Side-chain replacements in an antibody against a bacterial synthase

Our target is 2-C-methyl-D-erythritol 2,4-cyclodiphosphate synthase from Thermotogaceae: MNDLRVGIGTDRHPFVEGRKLILAGVEINSSVGLLGHSDGDALCHSLIDSLLGAVCLGDIGQYFPETDEWKDASSIFLLEKIIDMIRDQGWEVVNIDTIVTCGRIRLSDYRDDMIKNLSKIMNIPEQRISVKFKSANGLGFESQDGVSVLTICLLRGPSSRNS

Our starting binder is an antibody Fv: VH: EVQLVESGAEVKKPGASVKVSCKASGYVFLFRVIHWVRQAPGQRLEWMGWINPILDKTKYSQKFQDRVTITRDTSASTAYMELSSLRSEDTAIYYCARMPGVSEKAPFSSSGFALLYWGQGTLVTVSS VL: QSALTQPASVSGSPGQSITISCTGTSSDDVNIDYVSWFQQHPGKAPKLMLYDVSNRPSGVSSRFSGSKSGNTASLTISGLQAEDEADYYCSSYGSGAIIVFGGGTKLTVL

Predicted complex (target, then binder):
Amino acid sequence: MNDLRVGIGTDRHPFVEGRKLILAGVEINSSVGLLGHSDGDALCHSLIDSLLGAVCLGDIGQYFPETDEWKDASSIFLLEKIIDMIRDQGWEVVNIDTIVTCGRIRLSDYRDDMIKNLSKIMNIPEQRISVKFKSANGLGFESQDGVSVLTICLLRGPSSRNS
Amino acid sequence: EVQLVESGAEVKKPGASVKVSCKASGYVFLFRVIHWVRQAPGQRLEWMGWINPILDKTKYSQKFQDRVTITRDTSASTAYMELSSLRSEDTAIYYCARMPGVSEKAPFSSSGFALLYWGQGTLVTVSS
Amino acid sequence: QSALTQPASVSGSPGQSITISCTGTSSDDVNIDYVSWFQQHPGKAPKLMLYDVSNRPSGVSSRFSGSKSGNTASLTISGLQAEDEADYYCSSYGSGAIIVFGGGTKLTVL
Repeated sequence: MNDLRVGIGTDRHPFVEGRKLILAGVEINSSVGLLGHSDGDALCHSLIDSLLGAVCLGDIGQYFPETDEWKDASSIFLLEKIIDMIRDQGWEVVNIDTIVTCGRIRLSDYRDDMIKNLSKIMNIPEQRISVKFKSANGLGFESQDGVSVLTICLLRGPSSRNS
Repeated sequence: EVQLVESGAEVKKPGASVKVSCKASGYVFLFRVIHWVRQAPGQRLEWMGWINPILDKTKYSQKFQDRVTITRDTSASTAYMELSSLRSEDTAIYYCARMPGVSEKAPFSSSGFALLYWGQGTLVTVSS
Repeated sequence: QSALTQPASVSGSPGQSITISCTGTSSDDVNIDYVSWFQQHPGKAPKLMLYDVSNRPSGVSSRFSGSKSGNTASLTISGLQAEDEADYYCSSYGSGAIIVFGGGTKLTVL
């Protein structure tokens, strides 16, 4: 039997003028973007955290500290590094499920492009990737001030001996 | 562009230790596991173990686990394999190797759990 | 830990097709879906020819193909050429993130 592990990750970023809005590597037509040291891609960051959590390897800050080394790196590039690392240890992604909460900008038109990008970099079929959108219903930080993302992943690892 | 360059040949006496280096270039060393494989003259390839550099985590073959130590120096992008209590049957070529990245393999139906990049090999001769 | 079994040698003439087998057990130590094939010329490091049974890395000729049936993976070389003369090893990725190698097959081109 293969070892199965669940990971969870969350991230949130405030809106700022003068930056591009990028989620799952997709540039979204918007007058504002997300504040962050990298490209501010909260979806990729949340996903990286979920992957690291599933294999009990800490969080994104331990691997990509806010230094000049990572300042210009895209979050898709960072995701690829984490995918390579966990696959080197025999872990494969089974599926992911993610919720993007944003009241200010309608993001659902970009769903298919987000799924295509994630499918390519994670090397899993689009049918194993779910991206869901919530408006926040006028409540909280996500209604006007930024974006929150929650991601869950399921991984399959090397078989346990005699399992 | 990915390269694994190993240290030079070694001649050792029985009972000594040897430490082979594997310097990586062309990729981000910290995030990739390095495997060690040896081959005695005329013999099969034998897997010895691996190291995950960022975690400093190792896995060893049951055959070698009492005598092998795999380490790394992250600032030098270098992995090391040390084999102690050498015997004449440890005379072999020692290789380091790495699996393909997700961008280097066929999509979807492919795991890519295979050794794509190899060092040039280090001959270790154990003689009295 | 289970072994992967290969014939000790195979031979063929230029232009022929030959097949090398790699048989394992159905135990946790061998997963035939993760079989790789390596070509090794004398004095050289192994070269990956196939992975995950049938996938060719970039730069490997389409004359090299792979298949599986049950617990046996097969490497087929079509249009045999003199430079194909080498040792061929199969390997599998096993449980606990280990690698197992077959005993190797010497291919002679006559």

The site centers on the target helix running from E80 to Q89, flanked by an aromatic patch (Y63, F64, W70), strand residue E92, and loops around N123 and S159. Binder residues are always marked heavy or light, and unmarked residues are the target's. Numbering is sequential along each chain.

None of these antibodies has been made or tested, so every structure and outcome is computed. Each round makes one replacement in the reference, our best design so far.

Round 1. Would you expect heavy F31->I, in CDR-H1, to loosen the binder's hold?

Prediction: Yes, it loosens. Phenylalanine lies against Y63, F64, W70, K81 and M85, whereas isoleucine keeps only K81 and M85. The smaller side chain apparently cannot reach the aromatic patch, so we keep phenylalanine.

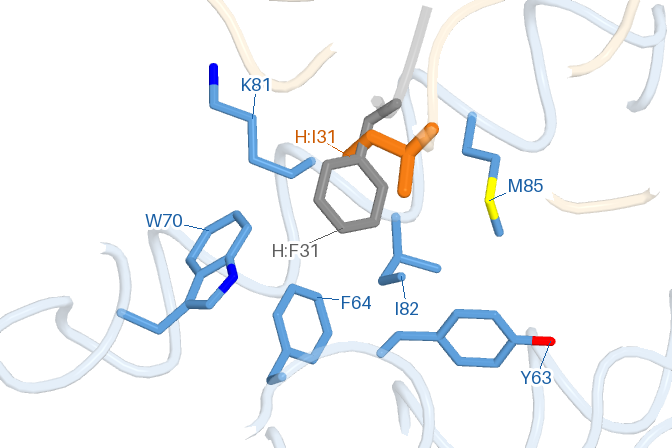
Heavy F31->I, with the old side chain gray, the new one orange, and target residues including Y63, F64 and W70 blue. These views use one predicted model apiece and draw its polar contacts as dashes; the discussion ignores those that don't recur across predictions.

Round 2. In what direction, if any, would heavy K105->L, in CDR-H3, move binding?

Prediction: Upward. Lysine rests against R87 and N123, bringing its positive charge close to the arginine's. Leucine only grazes both, and the heavy P100 backbone gains a hydrogen bond to R87. Relief of charge repulsion is the likely benefit. Heavy L105 joins the reference.

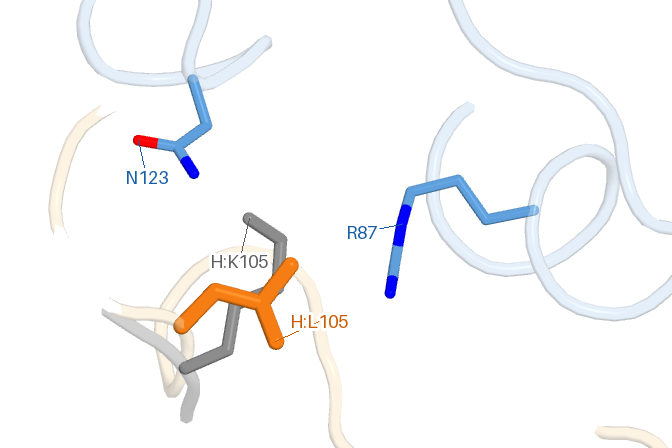
Heavy K105->L beside target R87 and N123.

Round 3. What is your best estimate: does heavy V102->N, in CDR-H3, strengthen, weaken or preserve binding?

Prediction: Weakens, by this estimate. Asparagine retains valine's packing against I83 and R87 and its backbone hydrogen bond to D84. It even adds hydrogen bonds to R87 and the I121 backbone, though heavy P100 loses its bond to R87. The new bonds may not repay the cost of stripping water from an amide beside nonpolar I83. Valine stays.

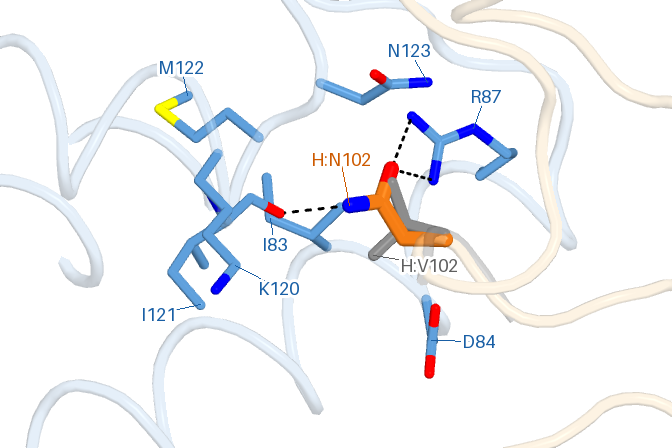
Heavy V102->N among target I83, D84, R87 and I121.

Round 4. Would light S95->N, in CDR-L3, loosen the hold?

Prediction: No, the hold is about the same. Serine skims S159 and R161, while asparagine settles against S159. Closer contact with this loop seems to earn little, and we keep serine.

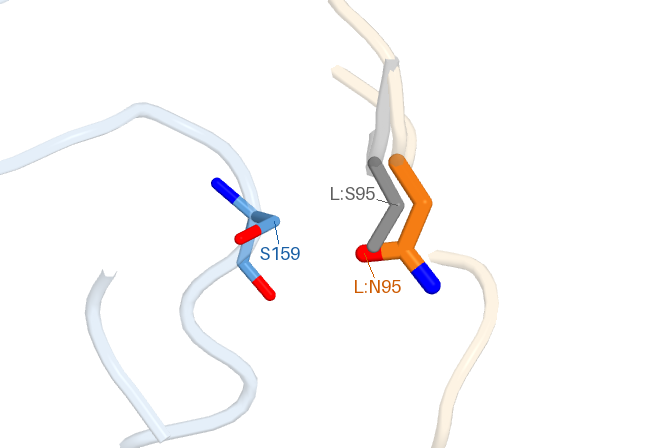
Light S95->N beside target S159.

Round 5. Which way, if any, would light S95->R move binding?

Prediction: No direction; it stays roughly put. Arginine trades serine's glancing contacts for equally faint ones with P158 and S159. It probably remains mostly in water, where its size and charge matter little. The reference stands.

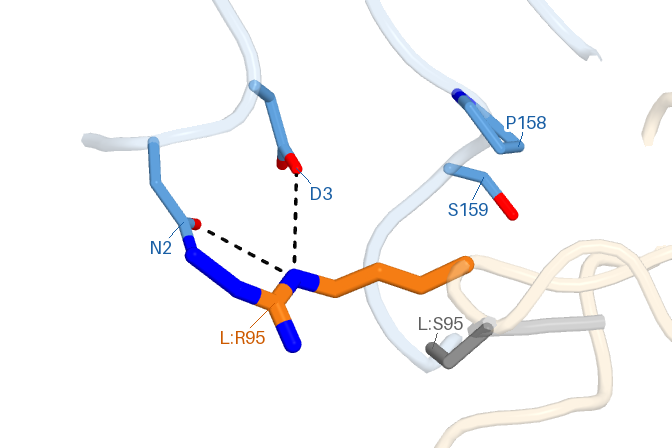
Light S95->R with target N2, D3, P158 and S159.

Round 6. Could you estimate whether heavy W50->Q, in CDR-H2, strengthens, weakens or preserves binding?

Prediction: Preserves it, by this estimate. Tryptophan leans on Q89, while glutamine finds no lasting partner. Light Y93 loses its hydrogen bond to G90, but new ones link the heavy G112 backbone to R87 and light N31 to N2, perhaps compensating. We retain tryptophan.

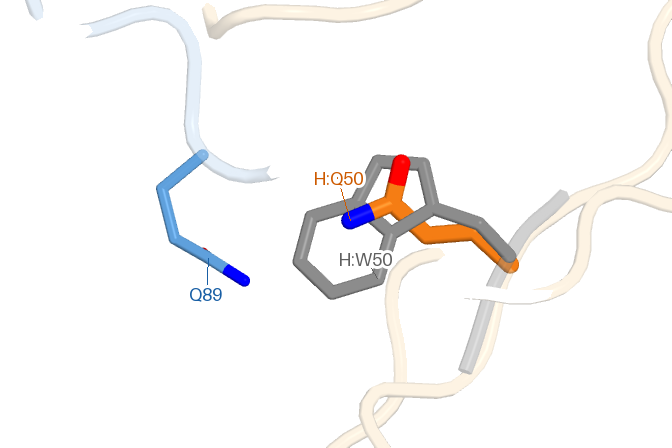
Heavy W50->Q beside target Q89.

Round 7. Would you expect light I98->F, in CDR-L3, to loosen the grip?

Prediction: No, it is essentially unchanged. Isoleucine has no persistent target contact; phenylalanine reaches Q89, and the binder shifts. Contacts appear with I82, P158 and S159 while CDR-H3 gives up some with R87, plausibly an even trade. Isoleucine stays.

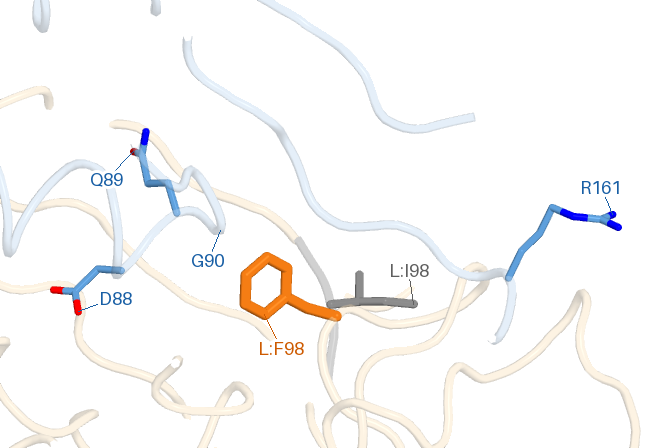
Light I98->F with target D88, Q89, G90 and R161.

Round 8. In what direction, if any, would heavy N52->L, in CDR-H2, move binding?

Prediction: Upward. Asparagine hydrogen-bonds to Q89. Leucine instead nestles against both M85 and Q89, while heavy K57 takes over bonding to Q89. The likely gain is nonpolar cover for the methionine with the glutamine still satisfied, even though heavy P100 loses its bond to R87. Heavy L52 joins the reference.

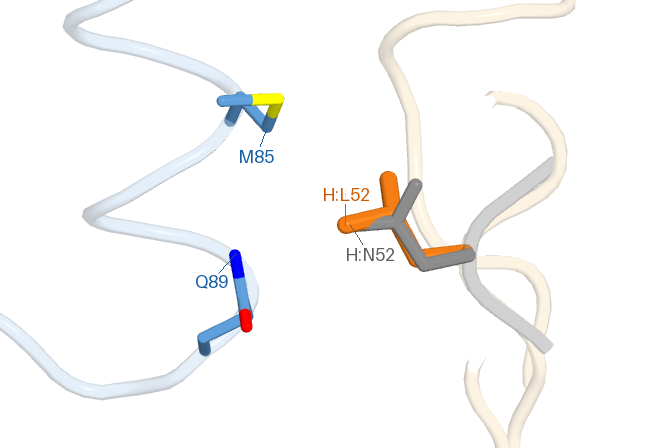
Heavy N52->L beside target M85 and Q89.

Round 9. By your estimate, does light Y93->L, in CDR-L3, strengthen, weaken or preserve binding?

Prediction: Preserves it. Tyrosine lies on G90 and hydrogen-bonds to its backbone. Leucine has no hydroxyl and hardly reaches G90, but light A97 now meets Q89, which may offset the loss. We keep tyrosine.

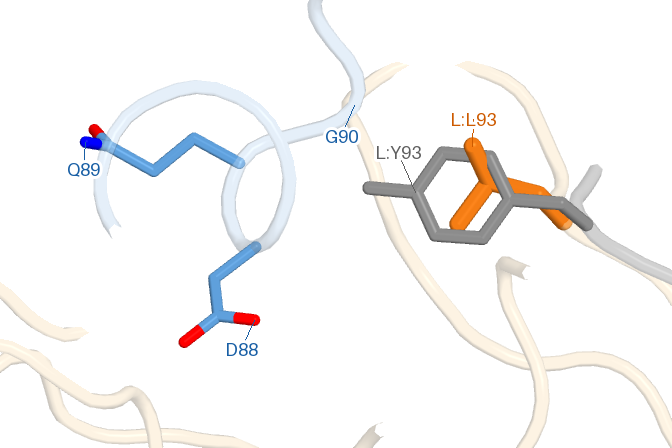
Light Y93->L with target D88, Q89 and G90.

Round 10. Would heavy G101->A, in CDR-H3, loosen the hold?

Prediction: No, it holds about as well. Both residues merely brush D84, so the added methyl seems to fill nothing useful. Light Y93 picks up contact with P158 without evident benefit. Glycine stays.

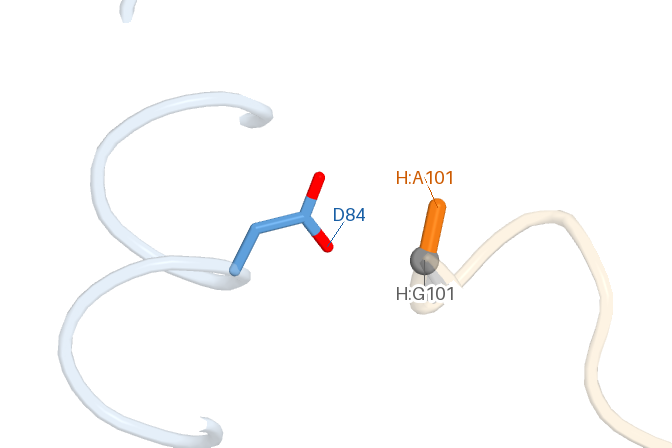
Heavy G101->A beside target D84.

Round 11. Which way, if any, would heavy V102->I move binding?

Prediction: Neither way, appreciably. Isoleucine keeps valine's contacts and extends to M122 and N123. Heavy P100 regains its bond to R87, but positively charged heavy R32 now sits near that arginine, possibly cancelling the gains. Nonpolar side chains seem to suit this position, and we stay with valine.

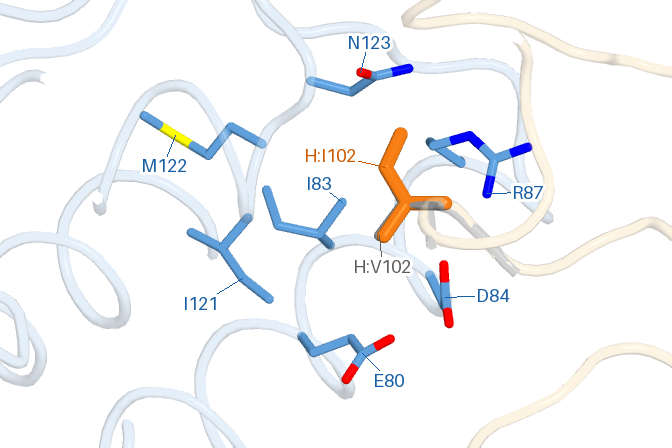
Heavy V102->I among target I83, R87, M122 and N123.

Round 12. Could you estimate whether heavy L55->V, in CDR-H2, strengthens, weakens or preserves binding?

Prediction: Preserves it, by this estimate. Leucine spans L57 and Y63; the shorter valine touches only Y63, while light Y93 gains contact with P158. Reaching L57 appears dispensable. The reference stands.

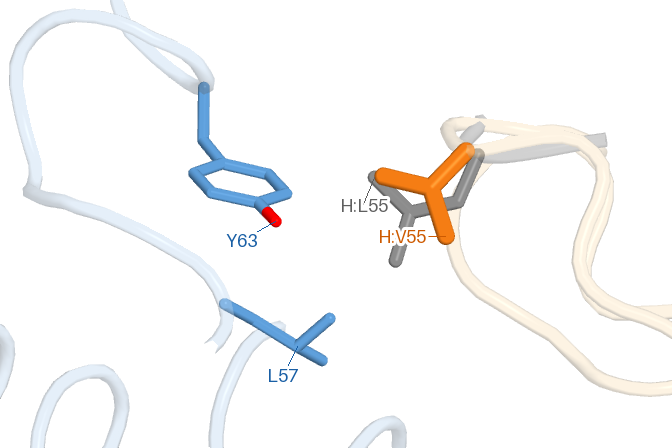
Heavy L55->V beside target L57 and Y63.

Round 13. Would you expect heavy I54->V, in the same loop, to loosen the hold?

Prediction: No, the hold is much the same. Either side chain rests on Y63, suggesting that isoleucine's extra carbon adds little. We leave isoleucine in place.

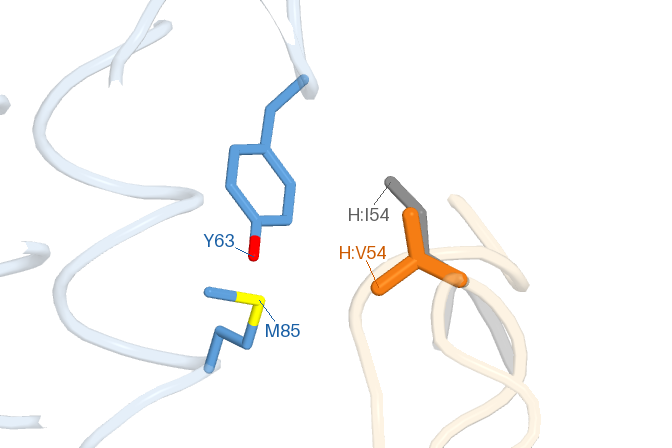
Heavy I54->V with target Y63 and M85.

Round 14. In what direction, if any, would heavy L52->K move binding?

Prediction: Steeply downward. Lysine touches and hydrogen-bonds to Q89 but abandons leucine's contact with M85. Heavy K57 loses its bond to Q89, heavy V28 leaves K81, and heavy L55 leaves Y63. A charge beside methionine is probably costly and seems to unsettle the neighboring contacts. Leucine stays.

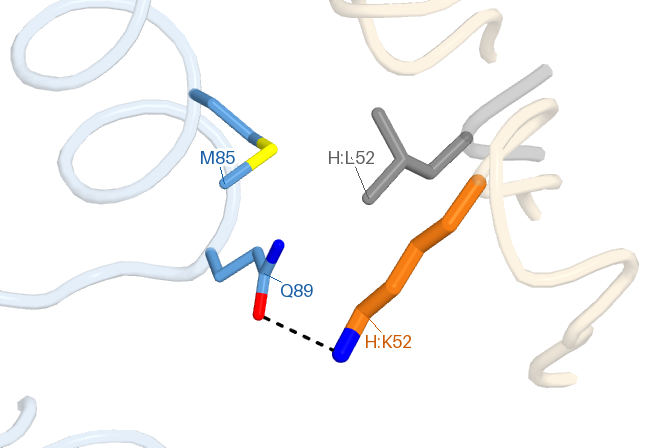
Heavy L52->K beside target M85 and Q89.

Round 15. What is your estimate: does light S95->A strengthen, weaken or preserve binding?

Prediction: Preserves it. In the current reference serine contacts N162, whereas alanine meets S159 and R161. As with asparagine and arginine, contacts shuffle along this loop to little effect, suggesting a permissive position. We keep serine.

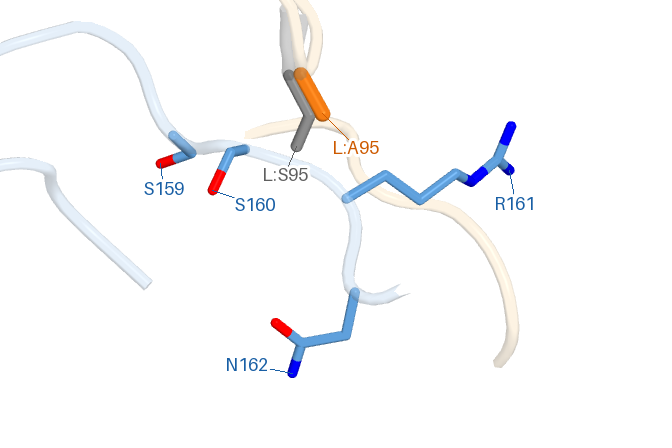
Light S95->A with target S159 through N162.

Round 16. Would heavy A106->N, in CDR-H3, loosen the grip?

Prediction: No, it is about unchanged. Both residues hydrogen-bond to N123 through their backbone, which presumably makes the side chain incidental. Alanine stays.

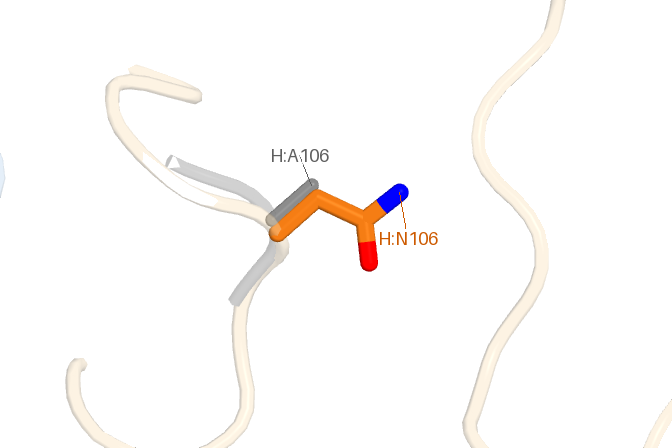
Heavy A106->N, with no target residue near enough to draw.

Round 17. Which way, if any, would heavy P107->N, in CDR-H3, move binding?

Prediction: No direction; it stays roughly put. Proline scarcely meets N123. Asparagine bonds to it through the backbone and heavy L105 gains contact with it, but heavy A106 and heavy F108 lose their backbone bonds there. N123 seems simply to change partners, and we keep proline.

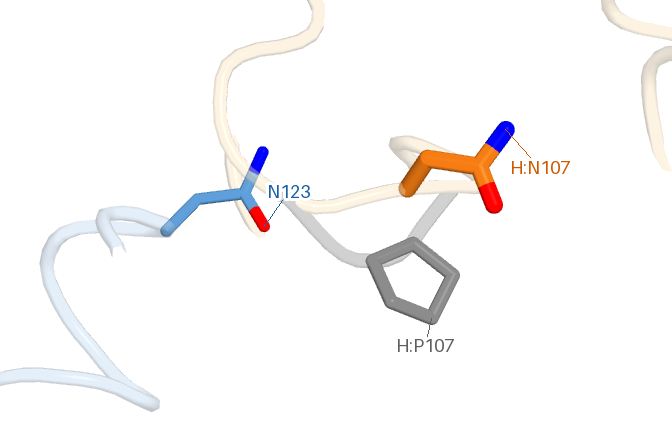
Heavy P107->N beside target N123.

The best design overall carries heavy K105->L and heavy N52->L, and is predicted to bind far better than the start, with a confidently modelled interface: VH: EVQLVESGAEVKKPGASVKVSCKASGYVFLFRVIHWVRQAPGQRLEWMGWILPILDKTKYSQKFQDRVTITRDTSASTAYMELSSLRSEDTAIYYCARMPGVSELAPFSSSGFALLYWGQGTLVTVSS VL: QSALTQPASVSGSPGQSITISCTGTSSDDVNIDYVSWFQQHPGKAPKLMLYDVSNRPSGVSSRFSGSKSGNTASLTISGLQAEDEADYYCSSYGSGAIIVFGGGTKLTVL

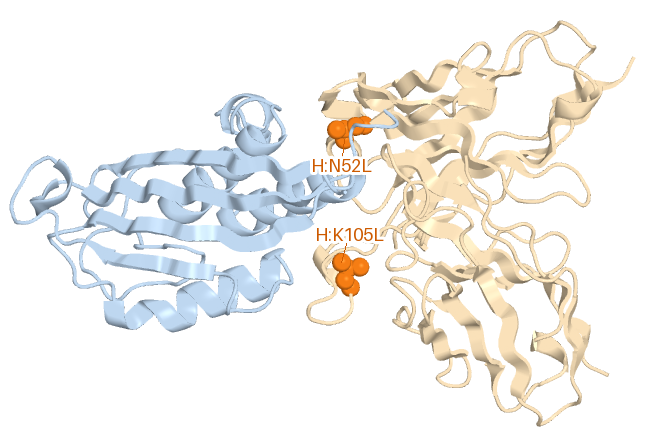
The final complex, with the target pale blue, the binder pale orange, and the side chains from heavy K105->L and heavy N52->L as orange spheres.

So what does this target want from a binder? The predictions favor an aromatic ring at heavy 31 against Y63, F64 and W70, a nonpolar leucine at heavy 52 against M85, valine or isoleucine at heavy 102 beside I83, and uncharged leucine at heavy 105 near R87.

Around these, the model places salt bridges from heavy R32 to D84 and D88, CDR-H3 backbone bonds to R87 and N123, and hydrogen bonds to E92 from heavy S110, heavy S111 and light Y34, although no round isolates their worth. Heavy 54 and heavy 55 each tolerate a smaller nonpolar side chain against Y63, and light 95 accepts varied chemistry.

The predictions argue against giving up the ring at heavy 31, placing positive charge beside M85 or R87, and putting a polar amide at heavy 52 or heavy 102, even when it offers a hydrogen bond.